Student: The site includes the target's very last residue, a leucine with three antibody side chains gathered around it. The protein is a bacterial transcriptional regulator of the Spx/MgsR family.

Target: MKVYGIKNCDTVKKALKFLEENKIDYTFVDYKKTPPTKSDIARWKKEFGELPVNKRGPTFRKIKDAFEAASAAEKVQLLIDNTSAIKRPLVEVDGKAILLGFDASEWSAKL

Starting antibody Fv: VH: EVQLVESGAEVKKPGASVKVSCKASGYTFTDYFMHWVRQAPGQRLEWMGWISLLIGRTKYSQKFQDRVTITRDTSASTAYMELSSLRSEDTAIYYCARMIFKKSSKNPDLIFFILDYWGQGTLVTVSS VL: QSALTQPASVSGSPGQSITISCTGTSSDVRLIDHVSWFQQHPGKAPKLMLYDVSKRPSGVSSRFSGSKSGNTASLTISGLQAEDEADYYCSSVDPNKNYVFGGGTKLTVL

In silico complex, binder last:
Amino acid sequence: MKVYGIKNCDTVKKALKFLEENKIDYTFVDYKKTPPTKSDIARWKKEFGELPVNKRGPTFRKIKDAFEAASAAEKVQLLIDNTSAIKRPLVEVDGKAILLGFDASEWSAKL
Amino acid sequence: EVQLVESGAEVKKPGASVKVSCKASGYTFTDYFMHWVRQAPGQRLEWMGWISLLIGRTKYSQKFQDRVTITRDTSASTAYMELSSLRSEDTAIYYCARMIFKKSSKNPDLIFFILDYWGQGTLVTVSS
Amino acid sequence: QSALTQPASVSGSPGQSITISCTGTSSDVRLIDHVSWFQQHPGKAPKLMLYDVSKRPSGVSSRFSGSKSGNTASLTISGLQAEDEADYYCSSVDPNKNYVFGGGTKLTVL
């Protein structure tokens, strides 16, 4: 199980604590150290039905006009260049994205 | 459309083990948990444990934790329950049941856990 | 012992209403806040009748209703019919993710 996010994000910290308290093994992938590839974002878009964008954060507000005017390919590159605008945590199991954002009840229901 | 089909009835001697299977169809097998529940003749329903079909994590009832093992084969969409060191008191019908969740329409942050579909039950008879 | 207590039996006549209670036995754990109810006919798997105290799944008759007050949840069957004769179980999930069943109530239709 892979958990993608930003190490110092409060929501990510809550999610990792949930996994550890429930003795669920995971590998953490830090967006800031290992930005997602175009292939990763394409896979996530396909599995969630939309780009995993954190529209409520300050990073997205800075890129909002450029993002809304961008082509599909340019939107992907904007997320790669601005990884704090990517929704987190994102969970993959066996190469499939299954959870986006932390909700203790939903994570308890699925994990 | 959703179906849970359990393996056939079994007759076992005391001290043996039994492994009951539950094959799921009509939905994505790994989306939810599977529970195992038994019922001895004339007795109440007893919860035995659950498995996260996605990651294989289990939780067992304290009563059964030393003798029960719940597993799955995701490629076959099948869950298994194995009960070891059988006694005559283990004579019962063994059910698998799917646990889903639903969000409240009035408050989407509320989630309800529901055993919505059950297998037909597997009779296990333990006699000498 | 079960953390959810039900009467062993109840009875009623066709056309009447009956109520089956399910009482939590721990004051610090509100198990009845999200109780489910199951109907079980002899030789059959349990069938979900209500969840979250009062919600009916698709296909369940409106004659089946649920409520709670204090630490007691209730299943009410109105317009009692012969086919309602069955065992009824309440259930819940505790804070440790254990699934809990009540002891069951045998409903006899006279």
């Amino acid at each position: 199980m892979k958990v993608y996010g930003i190490k110092n994000c409060d929501t990510v910290k809550k999610a990792l604590k949930f996994l550890e308290e429930n003795k669920i093994d995971y590998t953490f992938v830090d967006y800031k150290k290992t930005p997602p590839t175009k292939s990763d974002i394409a896979r996530w878009k396909k599995e969630f039905g939309e780009l995993p964008v954190n529209k409520r954060g300050p990073t997205f507000r800075k890129i909002k006009d450029a993002f809304e005017a961008a082509s599909a390919a340019e939107k992907v590159q904007l997320l790669i260049d601005n990884t704090s605008a990517i929704k987190r945590p994102l969970v993959e199991v066996d190469g499939k994205a299954i959870l986006l954002g932390f909700d203790a009840s939903e994570w308890s229901a699925k994990l | 459309e959703v179906q849970l089909v359990e393996s056939g009835a079994e007759v076992k001697k005391p001290g043996a083990s039994v492994k009951v299977s539950c094959k799921a169809s009509g939905y994505t097998f790994t989306d939810y948990f599977m529970h195992w529940v038994r019922q001895a003749p004339g007795q109440r329903l007893e919860w035995m444990g659950w498995i996260s079909l996605l990651i294989g994590r289990t939780k067992y009832s304290q009563k059964f934790q030393d003798r029960v093992t719940i597993t799955r084969d995701t490629s076959a969409s099948t869950a298994y329950m194995e009960l070891s060191s059988l006694r005559s008191e283990d004579t019962a019908i063994y059910y698998c049941a799917r646990m889903i969740f639903k969000k409240s329409s009035k408050n989407p942050d509320l989630i309800f856990f529901i055993l919505d579909y059950w297998g037909q039950g597997t009779l296990v008879t333990v006699s000498s | 012992q079960s953390a959810l207590t039900q009467p062993a039996s109840v009875s009623g006549s066709p056309g009447q209403s009956i109520t089956i209670s399910c009482t939590g036995t721990s004051s610090d754990v509100r198990l009845i806040d999200h109780v489910s109810w199951f109907q079980q006919h002899p030789g059959k798997a349990p069938k979900l009748m209500l969840y979250d105290v009062s919600k009916r799944p698709s296909g369940v008759s409106s004659r089946f209703s649920g409520s709670k007050s204090g630490n007691t949840a209730s299943l009410t069957i109105s317009g009692l019919q012969a086919e309602d004769e069955a065992d009824y179980y309440c259930s819940s999930v505790d804070p440790n993710k254990n699934y809990v069943f009540g002891g069951g109530t045998k409903l006899t239709v006279l």

How do they meet?

Tutor: Every structure and outcome here is a prediction, with no binding measurement behind it. Numbering runs sequentially along each chain. That leucine, Leu111, touches VH Phe33, Ile55 and Arg57. The antibody's CDR-H2 loop also covers the target's Ile24 and Val93, while CDR-H3 lies against a target helix at Ser105, Ala109 and Lys110.

Student: What happens with VH phenylalanine 33 to tyrosine, together with VH arginine 57 to valine?

Tutor: The mutant comes out far behind in the prediction. Phe33, in CDR-H1, rested on the target's Ala109, Lys110 and Leu111, while Arg57 touched Ile24 and hydrogen-bonded to the Leu111 backbone. Now no reliable pose emerges. Valine cannot make that bond, and tyrosine's hydroxyl may crowd the site, but the two effects cannot be separated.

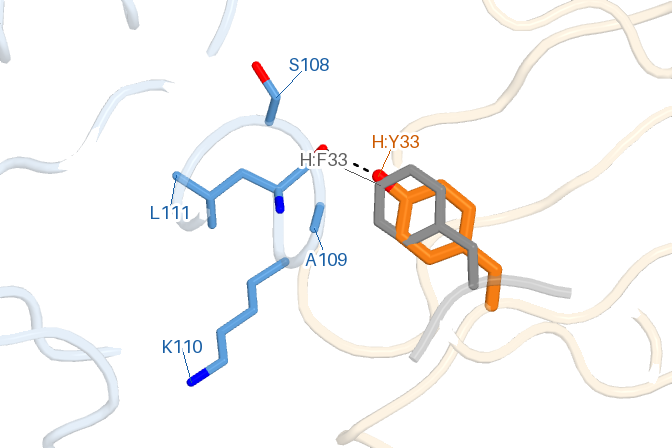
VH phenylalanine 33 to tyrosine near the target's Ala109, Lys110 and Leu111, with the old side chain gray, the new one orange and target residues blue. Only one of the repeated predictions is pictured each time, with dashes for its possible hydrogen bonds; a bond that most other predictions lack is treated as absent in the text.

Student: And VH isoleucine 55 to leucine?

Tutor: It comes out about level, so the baseline, our best design so far, stays. Both side chains touch the target's Ile24, Val93 and Leu111. This hydrophobic patch seems to accept either branching pattern at the same size.

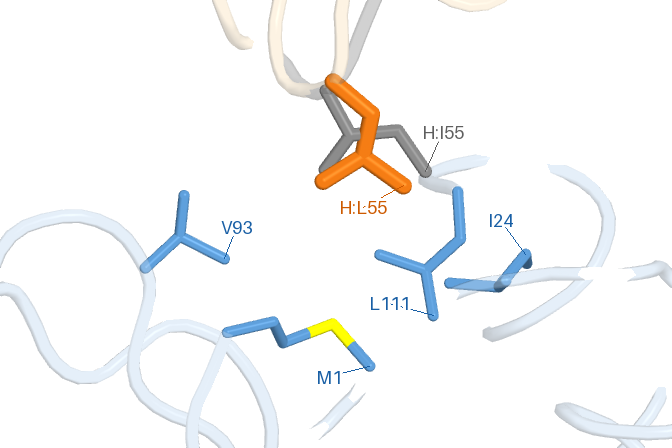
VH isoleucine 55 to leucine among the target's Ile24, Val93 and Leu111.

Student: What about VH phenylalanine 101 to tryptophan, in CDR-H3?

Tutor: That comes out ahead in the prediction and becomes the baseline. Both rings lie on the target's Ala109 and Lys110. The broader indole probably covers more of alanine's methyl group and the hydrocarbon stretch of lysine.

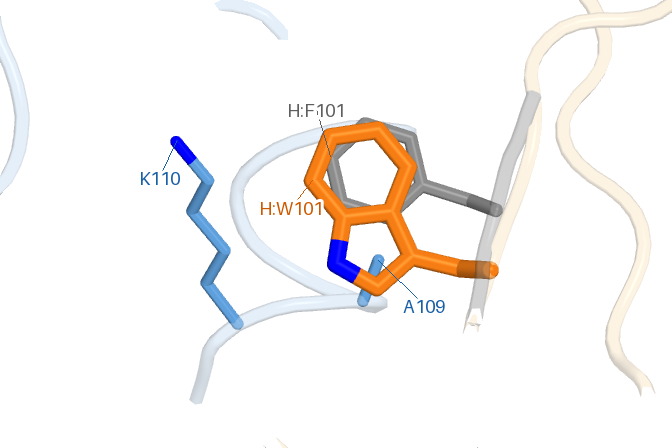
VH phenylalanine 101 to tryptophan beside the target's Ala109 and Lys110.

Student: How does VH leucine 54 to isoleucine fare with VH lysine 103 to arginine?

Tutor: The pair comes out ahead, and both edits carry forward. Ile54 touches the target's Val93 and Ile98, as leucine did in the baseline. VH Lys103 had no stable partner, whereas arginine, with its longer reach and broad charged tip, forms a salt bridge to the target's Asp103. That is a plausible source of the gain, though Ile54 could contribute too.

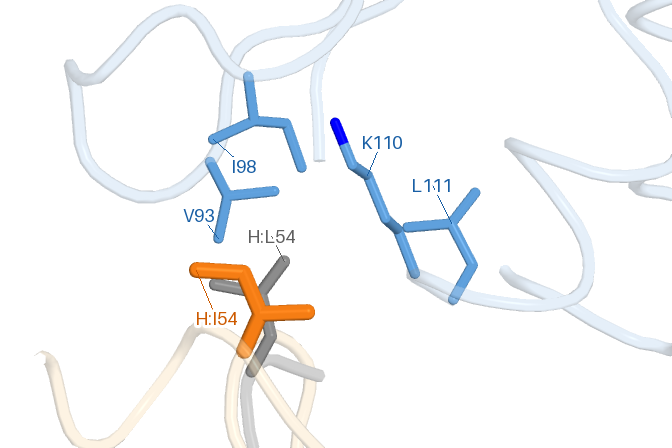
VH leucine 54 to isoleucine near the target's Val93, Ile98, Lys110 and Leu111.

Student: What does VH phenylalanine 113 to histidine do?

Tutor: The prediction puts it behind the baseline. This CDR-H3 residue still touches the target's Ala109, and VH Arg57 even gains contact and a hydrogen bond with the target's Asn22. A smaller, more polar ring may simply be a poorer cover for a methyl group.

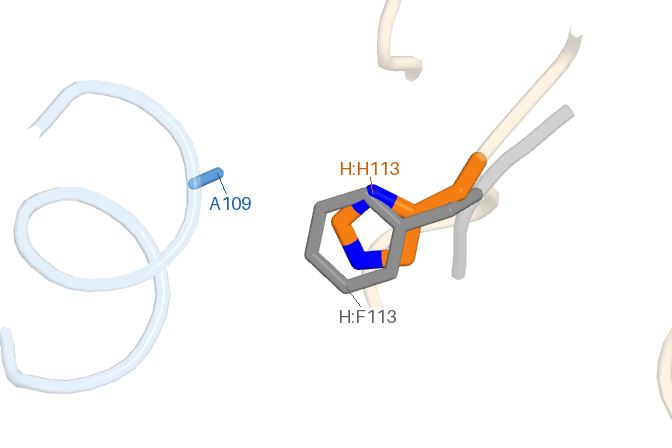
VH phenylalanine 113 to histidine beside the target's Ala109.

Student: And VH phenylalanine 113 to tyrosine?

Tutor: It is roughly a tie, and phenylalanine stays. Tyrosine keeps the contact with the target's Ala109. Taken with histidine, this suggests that the six-membered carbon ring matters and an added hydroxyl is merely tolerated.

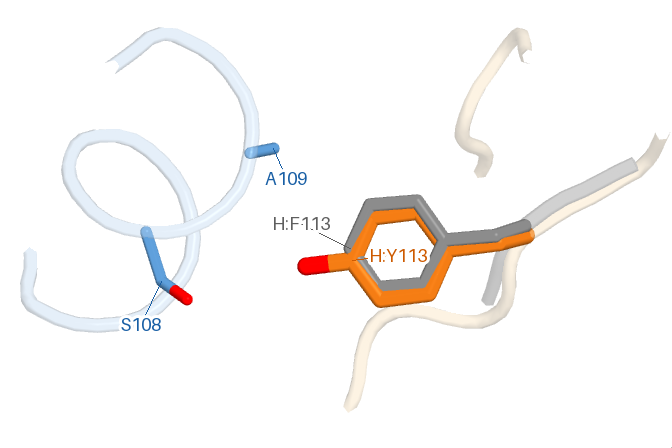
VH phenylalanine 113 to tyrosine near the target's Ser108 and Ala109.

Student: What about VH serine 52 to asparagine, in CDR-H2?

Tutor: This mutant comes out behind. Serine only grazed the target's Lys110 and Leu111, while asparagine hydrogen-bonds to both backbones and rests against Leu111. The added contacts don't explain the result. Perhaps taking water away from the amide costs more than its new bonds repay.

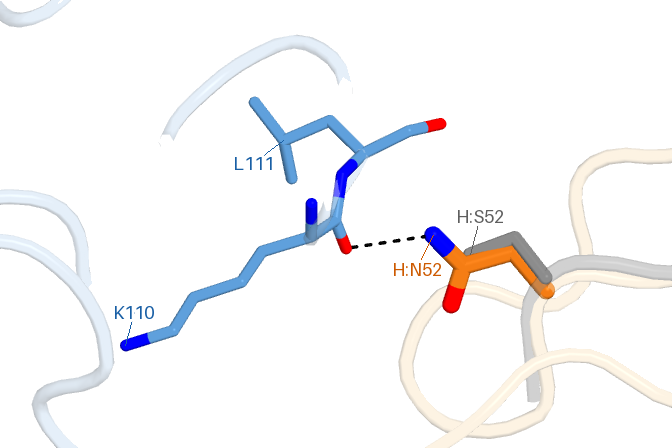
VH serine 52 to asparagine beside the target's Lys110 and Leu111.

Student: How about VH isoleucine 54 to tyrosine?

Tutor: Tyrosine comes out behind in the prediction. Isoleucine sat on the target's strand residues Val93 and Ile98. The ring keeps Ile98 but trades Val93 for Lys110, so a compact aliphatic side chain seems to fit this surface better.

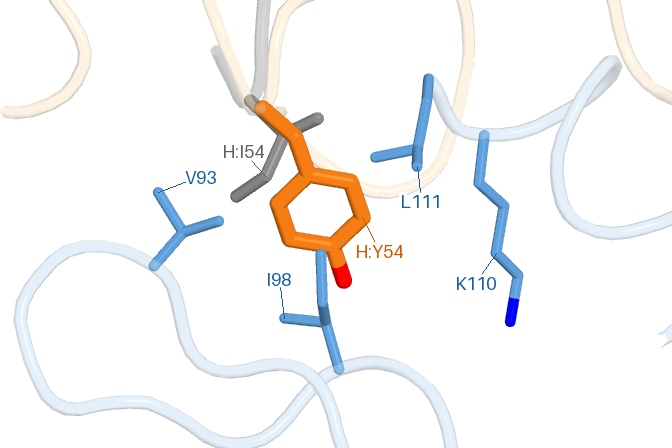
VH isoleucine 54 to tyrosine near the target's Val93, Ile98 and Lys110.

Student: What follows from VH isoleucine 111 to valine?

Tutor: Valine comes out ahead and joins the baseline. Isoleucine touched the target's Ser105 and Ala109, while valine, one carbon smaller, touches only Ser105. A lost contact hardly explains a gain, though less bulk might let CDR-H3 settle more easily against the helix.

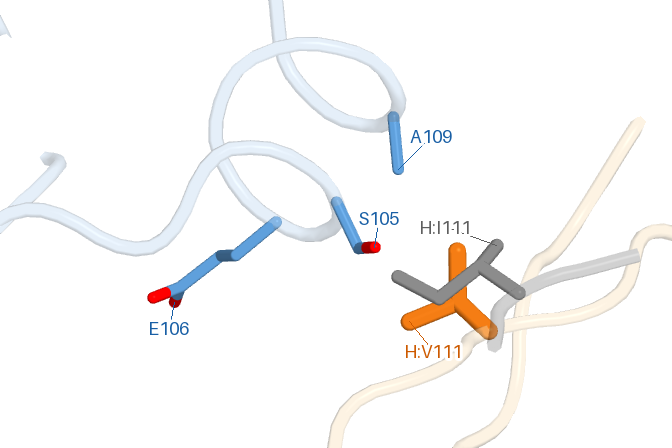
VH isoleucine 111 to valine near the target's Ser105, Glu106 and Ala109.

Student: And its neighbor, VH phenylalanine 112 to tyrosine?

Tutor: In the prediction it lands far behind. Neither ring makes lasting contact with the target. Yet VH Phe113 loses the target's Ala109, and the VH Pro108 backbone gains a hydrogen bond to the target's Ser105. That suggests the loop shifts, and that Phe112 helps to shape it.

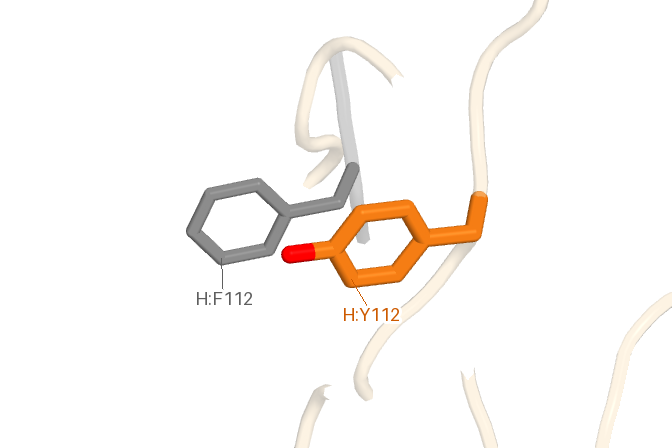
VH phenylalanine 112 to tyrosine, with no target residue close enough to be drawn.

Student: What does VH serine 52 to asparagine do now that the baseline carries VH Val111?

Tutor: It comes out behind again. Asparagine once more turns serine's glancing contact into hydrogen bonds with the target's Lys110 and Leu111 backbones. VH Ile54 picks up the target's Ile98, a contact this baseline lacks, but VH Phe33 loses Ala109. The larger side chain may disturb its neighbors.

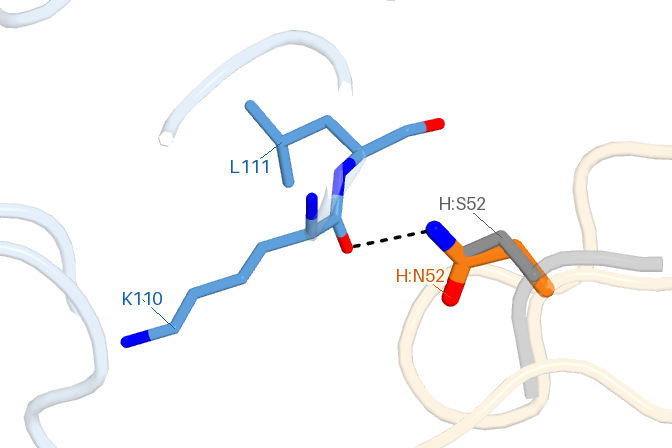
VH serine 52 to asparagine on the updated baseline, beside the target's Lys110 and Leu111.

Student: What about VH arginine 103 to serine?

Tutor: That puts the mutant far behind. Short, uncharged serine finds no regular partner, and the salt bridge to the target's Asp103 disappears. Since this edit stands alone, it is good evidence that arginine matters to the predicted binding.

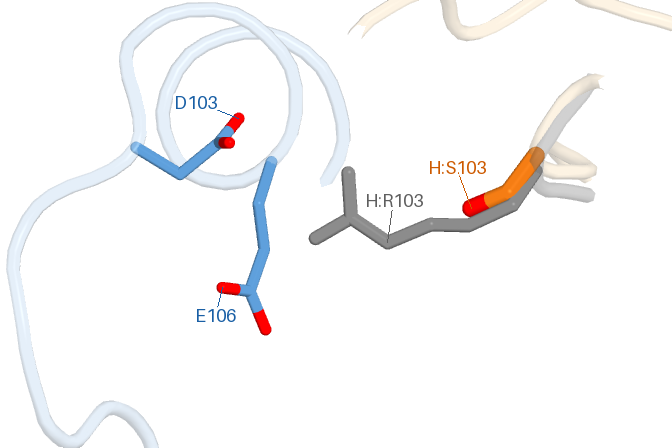
VH arginine 103 to serine near the target's Asp103 and Glu106.

Student: Suppose VH serine 52 to asparagine comes with VH isoleucine 114 to valine?

Tutor: Together they come out far behind in the prediction. Asn52 makes the same backbone bonds, again with VH Ile54 gaining the target's Ile98 and VH Phe33 losing Ala109. VH position 114 has no consistent target contact either way. The drop exceeds that of asparagine alone, so Ile114 may support CDR-H3 from within, although valine is not seen by itself.

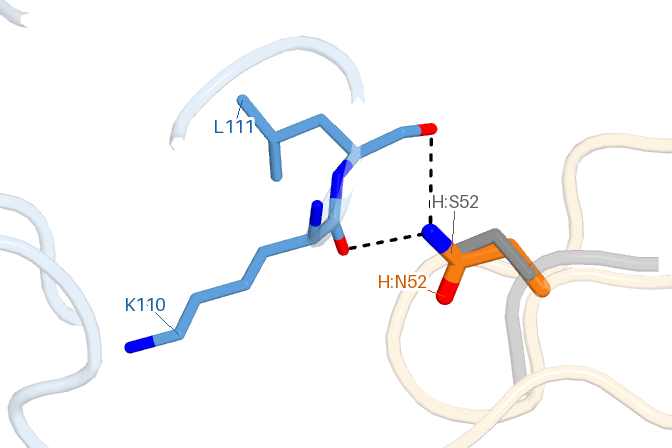
VH serine 52 to asparagine, from the paired mutant, beside the target's Lys110 and Leu111.

Student: How does VH tryptophan 101 to tyrosine compare?

Tutor: Behind the baseline is where it comes out. Tyrosine still lies on the target's Ala109 and Lys110, and VH Ile54 gains Ile98. With both phenylalanine and tyrosine trailing tryptophan, the larger ring surface is the likely advantage.

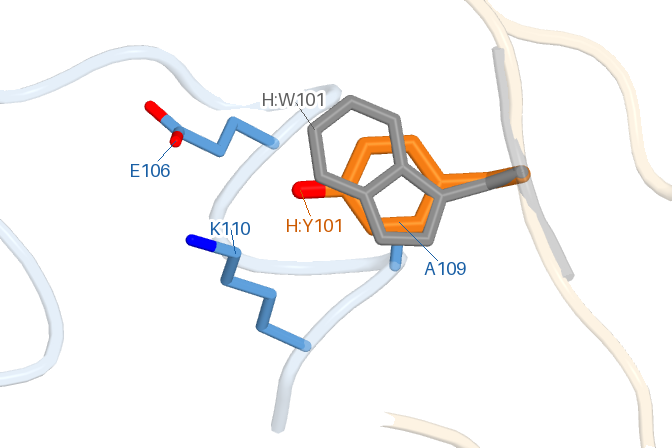
VH tryptophan 101 to tyrosine near the target's Glu106, Ala109 and Lys110.

Student: And VH arginine 103 to methionine with VH leucine 110 to valine?

Tutor: This pair comes out behind. Methionine gives up the salt bridge and leans on the target's Glu106, while Val110 loses leucine's faint touch on the target's Ser105. VH Asp109 now sits near the target's Asp103, bringing two negative charges together. VH Phe33 loses Ala109 and Leu111, and VH Phe113 loses Ala109. In exchange, VH Trp101 bonds to the Ala109 backbone and VH Ile54 reaches Ile98. Losing the positive charge probably hurts, but either edit could drive the rearrangement.

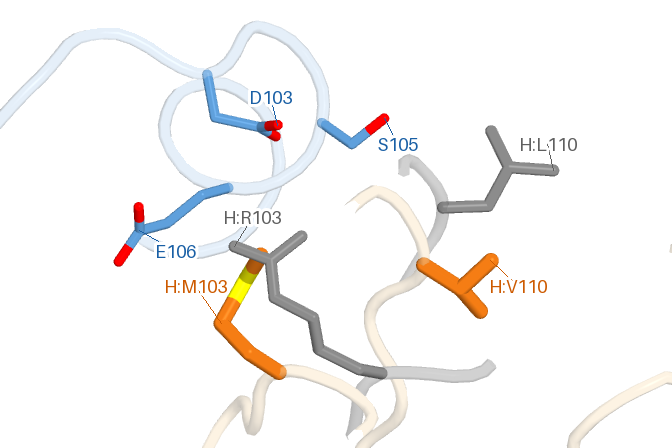
VH arginine 103 to methionine and VH leucine 110 to valine near the target's Asp103, Ser105 and Glu106.

Student: What about VH isoleucine 55 to phenylalanine?

Tutor: The prediction places it far behind. Isoleucine nestled among the target's Ile24, Val93 and Leu111, but with phenylalanine the complex has no dependable pose. Since leucine is tolerated, the rigid ring is probably too bulky.

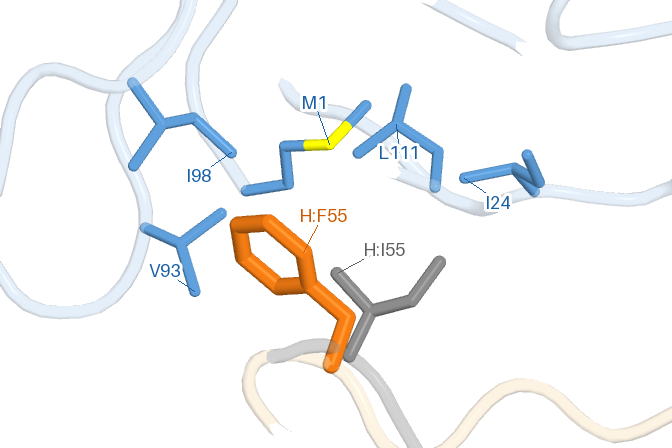
VH isoleucine 55 to phenylalanine, laid onto the baseline's pose, near the target's Ile24, Val93 and Leu111.

Student: Which design is best overall?

Tutor: The one carrying VH Ile54, Trp101, Arg103 and Val111. It comes out far ahead of the start, with moderate confidence in its predicted interface.

Final design: VH: EVQLVESGAEVKKPGASVKVSCKASGYTFTDYFMHWVRQAPGQRLEWMGWISLIIGRTKYSQKFQDRVTITRDTSASTAYMELSSLRSEDTAIYYCARMIWKRSSKNPDLVFFILDYWGQGTLVTVSS VL: QSALTQPASVSGSPGQSITISCTGTSSDVRLIDHVSWFQQHPGKAPKLMLYDVSKRPSGVSSRFSGSKSGNTASLTISGLQAEDEADYYCSSVDPNKNYVFGGGTKLTVL

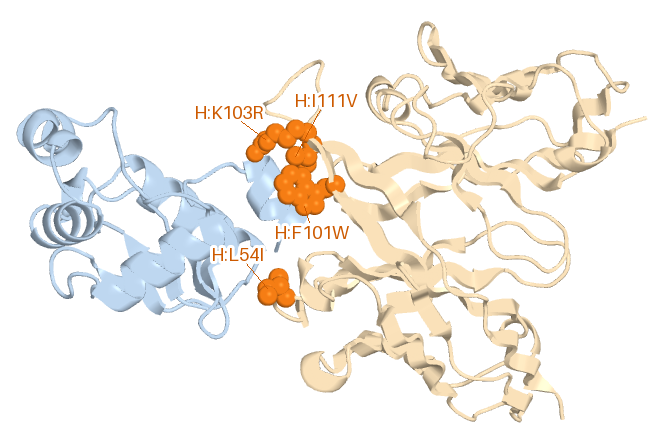
The whole final complex, with the target pale blue, the binder pale orange and side chains that differ from the start as orange spheres.

Student: So what does this target want from a binder?

Tutor: The predictions favor medium-sized aliphatic side chains at VH 54 and 55, over the target's Ile24, Val93 and Leu111. They favor aromatic cover around its Ala109 and Lys110: tryptophan at VH 101, phenylalanine or tyrosine at VH 113, and the retained VH Phe33. Arginine at VH 103 suits the target's Asp103, and valine at VH 111 suits Ser105. The best model also holds hydrogen bonds from VH Arg57 to the Leu111 backbone, from VL Lys97 to the Ser108 backbone, and from the VH Asp109 backbone to Ser105.

They disfavor the aromatic rings tried at VH 54 and 55, histidine at VH 113, uncharged replacements at VH 103, and changing VH Phe33 and Arg57 together. They also favor keeping VH Ser52 small, despite asparagine's extra hydrogen bonds, and leaving VH Phe112 and probably Ile114 alone, even though neither grips the target.